# Side-chain requirements of a nanobody interface with acireductone dioxygenase 4

The site considered here, on acireductone dioxygenase 4 from Arabidopsis thaliana, posed a problem of mixed chemistry. Hydrophobic and acidic side chains lay interspersed along a strand, with basic and aromatic residues nearby, so a binder had to cover nonpolar surface without stranding charged groups. Every structure and binding outcome below came from prediction rather than measurement.

Target sequence: ALEAWFMDDSNEDQRLPHHRNPKELVSLDYLAELGVLYWKLNPENYENDSELSKIREDRGYDYMDLLDLCPEKVSNYEEKLKNFFTEHIHKDEEIRYCLAGSGYFDVRDKDDRWIRIWMQPGDLIVLPAGIYHRFTLDASNYIKLMRLFVGEPVWTPYNRPQEEHPVRKKYIHGLTYKFGETVKAH

Starting nanobody sequence: EVQLVESGGGLVQPGGSLTLSCAASGFTISGYYMAWYRQAPGKKRELVAGVDTSGDPLYMDSVKGRFTISRDNAKNSVYLQMNSLRAEDTAVYYCAAREDDGYSEYYWGQGTLVTVSS

The two are predicted to dock like this:
């Protein structure tokens, strides 16, 4: 299962787990309340995976590429790591499928707390448009991702603050009414 | 100066084969995601295949099983082997390169024309 937890407040290296003491784990159900979707797939079968094909068909992800993020191969690695870790939103969903290695995707919850999601081989997540998030490698210092998109990709980050961005407003509106009504109604 | 120069395009009959080559200069492809795109007349440029820095390939459904992408870092070159060509493969084929860093934009070649007709 996908592993996720609330982060501590320490200023230690961003690539460390940052577990609270005691650990405060976050469930898939809670991530779903934030609009985060998850599938577990077989990464060795990525070229011919019928489950992946169905996800892509159902959600319209007709673009895909690979990202093989490794310090030895990336110029100005430390600067780029810092850029990935800058909190931002995108106008579109962020769809990432870990094929090898591992890393962290952090997302903000309803109370503006950081949740750290540990991506491992086989994990496919969808972060909703407008959610504040960031990325870092973990201590293994390597990840291979498949990136998916609807149509021609636009990877532009919009760094926080973005409370006036239409996509951010739409995301917040969806969170407030969808989850609030569900809990209240029944 | 970063340059990507495609070659190997031409006229070929349906069912035939061609090999496209892309020679890079001004940078070393070893840290770059390399891709082939194509653009048919009146259509948007579309991804065909890519190969990451580890040599792992990715193919769009329309070409899977017929095309093979490869890279030769020692020659600073990328290739696209196209087999079982169809009329709908007719397009200008572009080599593209980006740093494998998650946000860099592609550098583009000028393209090579592939025409598949009887």
């Amino acid at each position: 299962a996908l592993e996720a937890w609330f982060m501590d407040d320490s200023n230690e290296d961003q690539r460390l787990p940052h577990h609270r003491n005691p650990k405060e784990l976050v469930s898939l159900d809670y991530l779903a309340e934030l609009g985060v979707l998850y599938w577990k797939l077989n990464p060795e079968n990525y070229e011919n995976d019928s489950e992946l094909s169905k996800i892509r068909e159902d959600r319209g992800y007709d673009y895909m590429d690979l990202l093989d993020l490794c310090p030895e191969k990336v110029s100005n690695y430390e600067e780029k790591l810092k850029n990935f870790f800058t909190e931002h939103i995108h106008k579109d969903e962020e769809i990432r499928y870990c094929l090898a290695g591992s890393g962290y995707f952090d997302v903000r919850d309803k109370d503006d707390r950081w949740i750290r999601i540990w991506m491992q081989p086989g994990d496919l997540i969808v972060l909703p448009a407008g959610i504040y998030h960031r990325f870092t490698l973990d201590a293994s210092n390597y990840i291979k991702l498949m990136r998916l998109f609807v149509g021609e990709p636009v990877w532009t980050p919009y760094n926080r603050p973005q409370e006036e961005h239409p996509v951010r407003k739409k995301y917040i509106h969806g969170l407030t009414y969808k989850f609030g009504e569900t809990v209240k109604a029944h | 100066e970063v340059q990507l120069v495609e070659s190997g395009g031409g006229l070929v009959q349906p069912g035939g084969s061609l090999t496209l080559s892309c020679a890079a200069s001004g940078f070393t492809i070893s840290g770059y995601y390399m891709a082939w795109y194509r653009q048919a007349p009146g259509k948007k440029r579309e991804l065909v295949a890519g190969v990451d820095t580890s040599g792992d390939p990715l193919y769009m459904d329309s070409v899977k099983g017929r095309f093979t992408i490869s890279r030769d870092n020692a020659k600073n070159s990328v290739y696209l082997q196209m087999n079982s060509l169809r009329a709908e493969d007719t397009a200008v084929y572009y080599c593209a390169a980006r740093e494998d860093d998650g946000y860099s934009e592609y550098y583009w070649g000028q393209g090579t024309l592939v025409t598949v007709s009887s």

Residues were numbered sequentially along each chain, not by an antibody convention. Each nanobody variant was compared with the parent sequence, the best design at that point.

## The CDR loops along the target strand

In our computational screen, D100->P with G102->D in CDR3 was predicted to weaken binding. Binder D100 had rested against target L67 and D68 and hydrogen-bonded to the D68 backbone, whereas proline only grazed this region. Binder D102 formed salt bridges with target R96 and R147 but lay near the like-charged target E94. The lost hydrogen bond or the new repulsion may have outweighed those bridges. Neither mutation was kept.

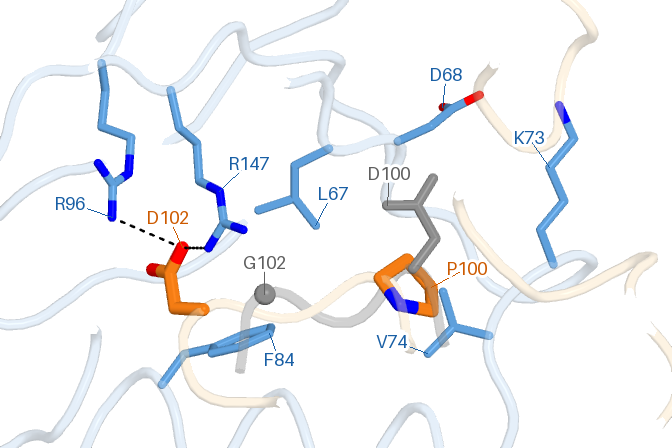
G102->D and D100->P near target L67, D68, R96 and R147, with old side chains gray, new ones orange and target residues blue. The close-ups each come from a single predicted structure, whose polar contacts are dashed; the description keeps to bonds found in a majority of the models.

When P57->K in CDR2 was introduced with R98->L and Y103->D in CDR3, the modelled complex was far weaker. In the parent sequence, P57 contacted target Y46 and E47, R98 paired with target D65 and bonded to the target L66 backbone, and Y103 lay against target K80, N83 and F84. The variant could not be placed reliably and was discarded. Loss of the arginine's polar contacts was one plausible cause.

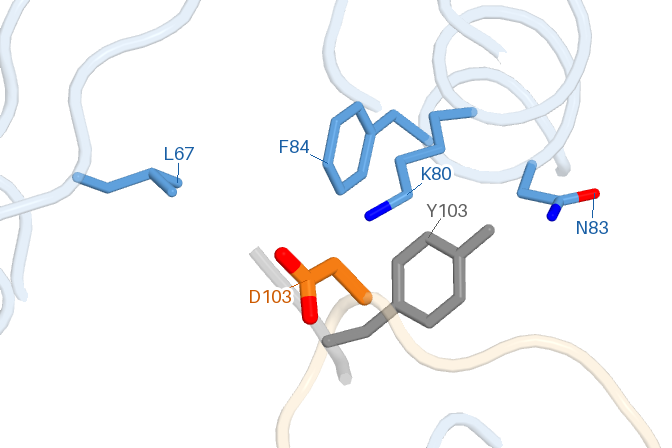
Y103->D with target L67, K80, N83 and F84.

Against the target, the form carrying S54->D, P57->N and L58->W in CDR2 was predicted to perform far worse than the parent sequence. Binder S54 had hydrogen-bonded to target D68 and K73, while binder L58 covered target Y46, M64, D65 and L66. No dependable arrangement emerged, so repulsion from target D68 and crowding by tryptophan remained conjectures. The parent sequence was retained.

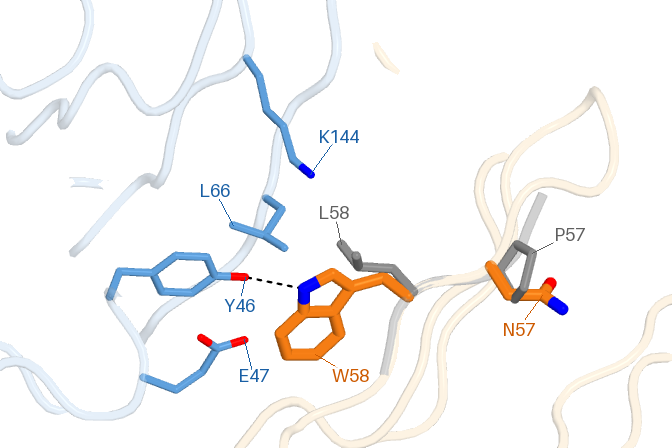
L58->W and P57->N with target Y46, E47, L66 and K144, the old binder superimposed on the new pose.

In our screen, Y33->F in CDR1 with L58->M in CDR2 was predicted to weaken binding. Binder F33 preserved the tyrosine's packing against target D65 and L66. Binder M58 still reached target M64 and L66 but no longer Y46 or D65, and framework M60 lost contact with target M64. This suggested that branched leucine filled the surface better, although the mutations were not separated. Both were dropped.

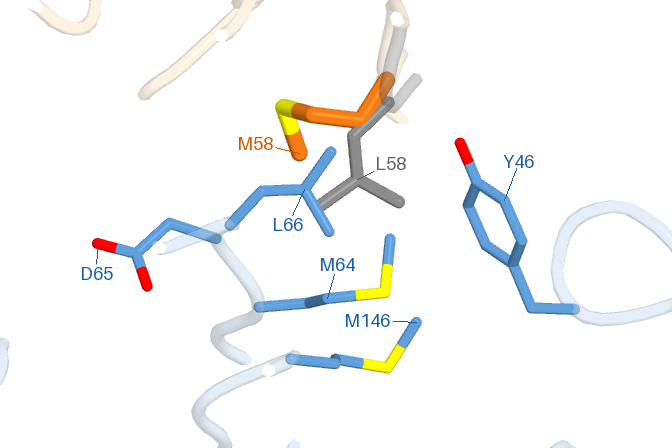
L58->M with target Y46, M64, D65, L66 and M146.

## CDR2 beside target D68 and K73

When T53->V was introduced, the predicted complex was about as tight as before. Valine resembles threonine in shape but lacks its hydroxyl, and hydrogen bonds to target D68 and K73 gave way to packing against the same residues. The hydroxyl therefore appeared dispensable, but the mutation was not adopted.

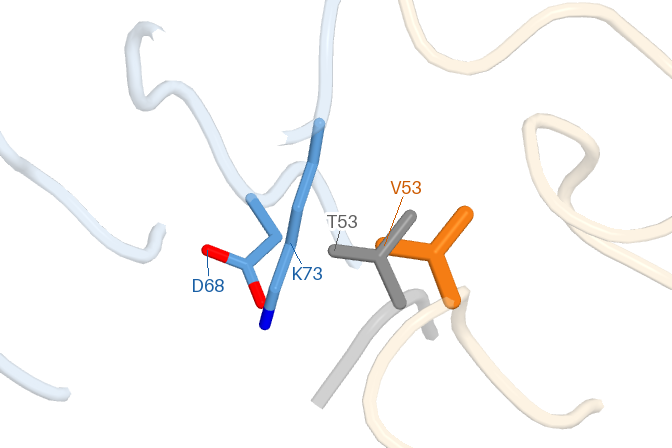
T53->V with target D68 and K73.

Against the target, the S54->W form was computed to perform far worse than the parent sequence. It removed the serine hydroxyl that bonded to target D68 and K73, and yielded no credible binding geometry. This single mutation, which was rejected, suggested that the position needed a small side chain, a hydroxyl, or both.

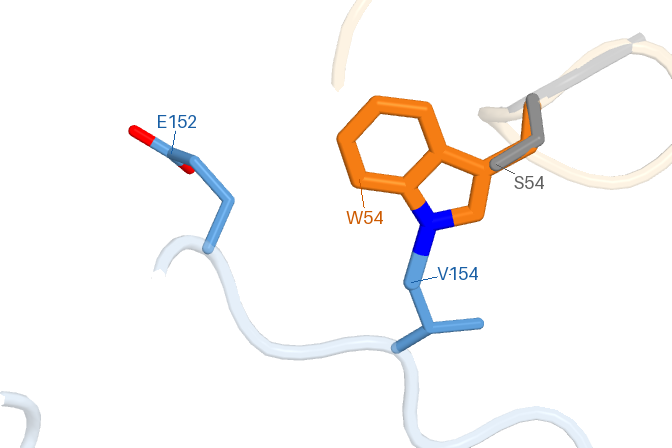
S54->W with target E152 and V154, the old binder superimposed on the new pose.

In our screen, the combination of T53->E, S54->N and L58->T was predicted to weaken binding greatly. It replaced the CDR2 hydroxyls facing target D68 and K73 and shortened the side chain covering target Y46 and M64. Repulsion from target D68 and reduced hydrophobic coverage could each have contributed, but the model was too uncertain to define new contacts. The parent sequence stood.

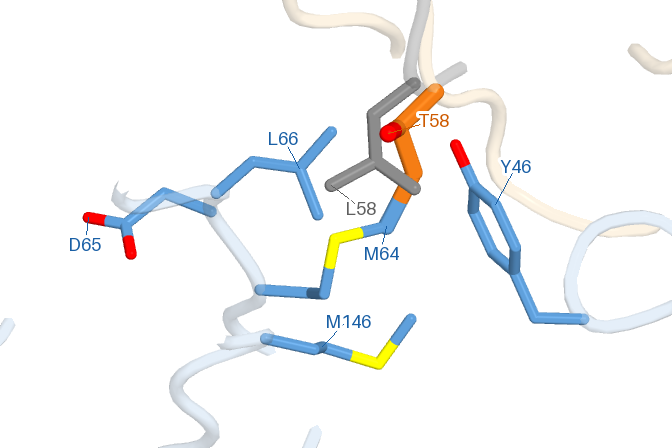
L58->T with target Y46, M64, D65, L66 and M146.

## CDR3 near target F84, and the CDR2 flank

When P57->M and Y103->L were introduced, the modelled complex was slightly tighter. Binder M57 kept the backbone hydrogen bond to target Y46 but lost packing against E47, and binder L103 met target K80, N83 and F84 as tyrosine had. Nearby, binder E99 gained a hydrogen bond to the target S75 backbone, while binder G102 lost its bond to target R147. These exchanges did not clearly explain the small gain. The variant became the parent sequence.

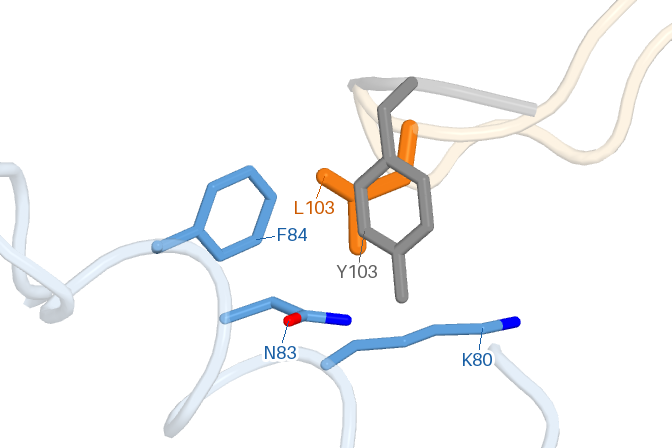
Y103->L with target K80, N83 and F84.

Against the target, the form carrying D56->S in CDR2 with D100->N and G102->L in CDR3 was predicted to perform better than the parent sequence. Binder S56 replaced a salt bridge to target K144 with a hydrogen bond. Binder N100 removed a negative charge beside target D68 and bonded to the target backbone at both D68 and K73. Where glycine had made only marginal contact, binder L102 packed against target L67, F84 and F135, and its backbone bonded to target R147. Relief of repulsion and burial of a hydrophobic patch were both plausible contributors, though neither was isolated. All three mutations were carried forward.

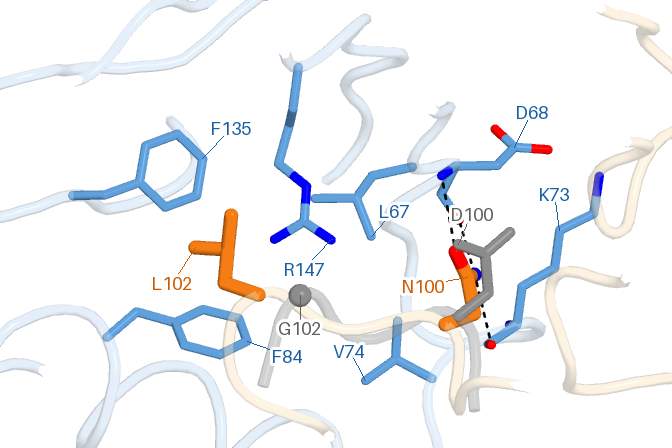
D100->N and G102->L with target L67, D68, K73, F84, F135 and R147.

In our screen, the reversion L103->Y was predicted to leave binding essentially unchanged. Leucine by now lay against target F84 and P157. Tyrosine kept these contacts and added target W155, while binder D101 lost contact with target F84. The position seemed to accept either side chain, and leucine stayed.

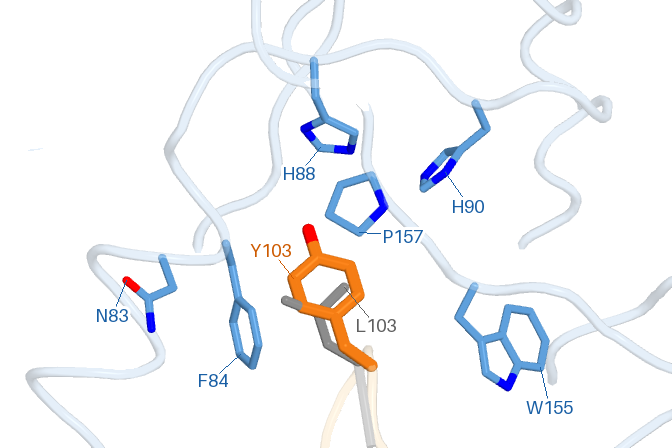
L103->Y with target residues including F84, W155 and P157.

When S56->D, R98->S and N100->S were introduced, the computed complex was far weaker. Binder S56 had bonded to target K144, binder R98 to target D65 and L66, and binder N100 to the target backbone at D68 and K73. No trustworthy placement was obtained. Since aspartate had occupied binder position 56 in earlier complexes, the shortened CDR3 side chains were the likelier cause. The variant was set aside.

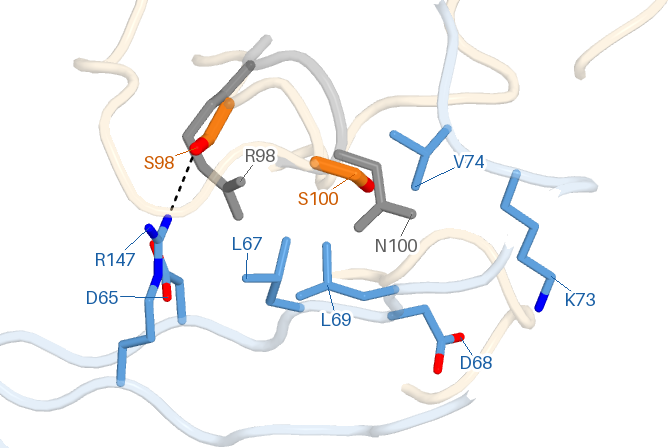
N100->S and R98->S with target residues including D65, D68, K73 and R147.

## The margins near target Y46, K144 and Y63

Against the target, the M57->P form was predicted to perform slightly better than the parent sequence. The restored proline only skimmed target Y46 and E47, giving up the backbone bond to Y46. Binder S54 regained its bond to target K73 and binder M60 its packing against target M64, although other contacts were lost. Proline may have helped by constraining CDR2, since its own contacts did not explain the gain. This variant became the parent sequence.

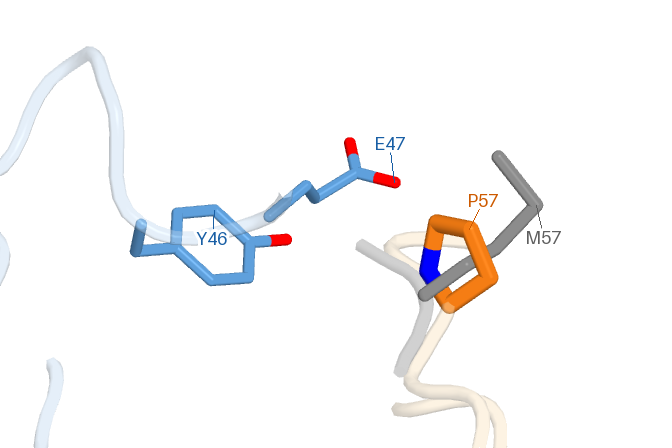
M57->P with target Y46 and E47.

In our screen, T53->V with S56->D was predicted to leave binding about the same. Valine packed against target D68 and K73, which threonine had scarcely reached, and aspartate turned the hydrogen bond with target K144 back into a salt bridge. Unless the effects cancelled, that lysine accepted a neutral or an acidic partner similarly. Neither mutation was retained.

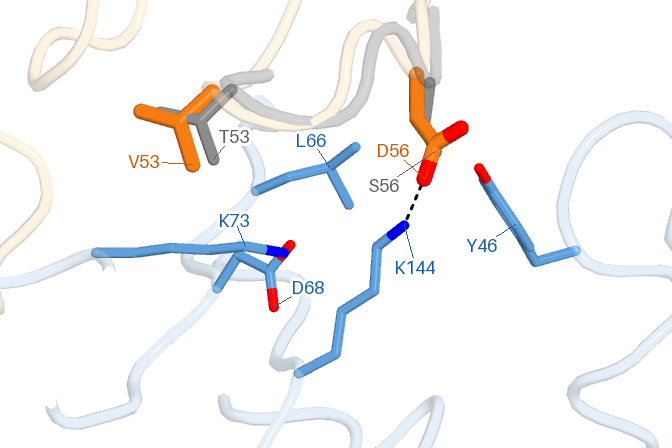
S56->D and T53->V with target Y46, L66, D68, K73 and K144.

When Y106->R was introduced in CDR3, the predicted complex was essentially no different in strength. Tyrosine had packed against and hydrogen-bonded to target Y63, whereas arginine formed a salt bridge with target E152 and touched P153. One set of contacts apparently substituted for the other, and tyrosine was kept.

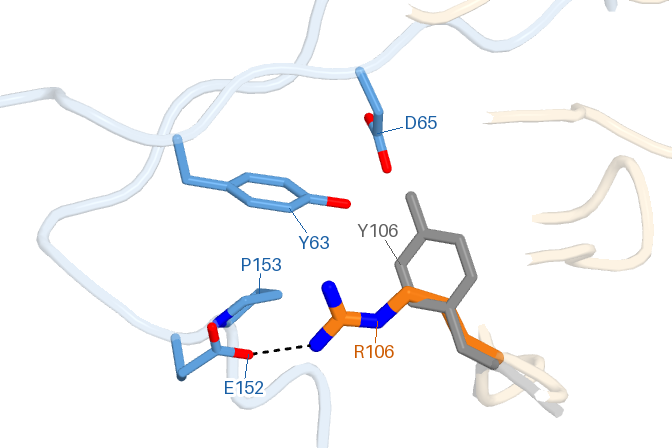
Y106->R with target Y63, D65, E152 and P153.

## The interface as a whole

The best design was the M57->P variant, which differed from the start by D56->S, D100->N, G102->L and Y103->L. It was predicted to bind far better than the starting nanobody, through a confidently modelled interface.

Final sequence: EVQLVESGGGLVQPGGSLTLSCAASGFTISGYYMAWYRQAPGKKRELVAGVDTSGSPLYMDSVKGRFTISRDNAKNSVYLQMNSLRAEDTAVYYCAARENDLLSEYYWGQGTLVTVSS

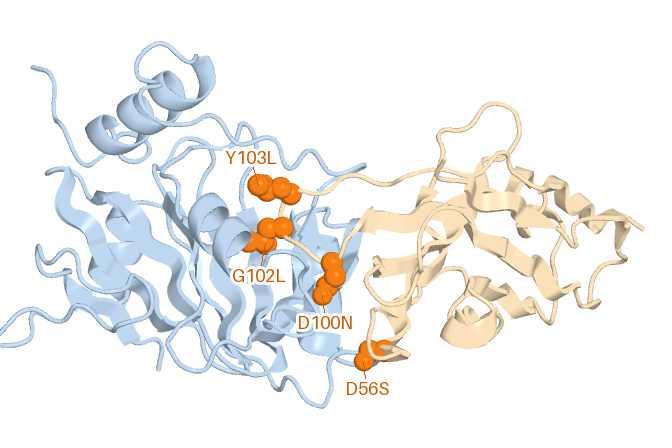
The final complex, with the target pale blue, the binder pale orange and side chains that differ from the start as orange spheres.

The predictions favored a binder that met the target strand from M64 to D68 with both polar and nonpolar groups: a small hydroxyl side chain at position 54 for target D68 and K73, leucine at 58 over target Y46, M64 and L66, and arginine at 98 opposite target D65. They also favored a neutral amide at binder position 100 together with leucine at 102, against target L67, F84 and F135. Of these positions, only 54 was mutated alone, so the other preferences rested on combinations.

Elsewhere on the binder, the models tolerated threonine or valine at 53, serine or aspartate at 56, leucine or tyrosine at 103, and tyrosine or arginine at 106, and slightly preferred proline to methionine at 57 in the final background. They disfavored tryptophan at 54, as well as combinations that replaced S54, L58 or R98, placed proline or serine at 100, or put aspartate at 102.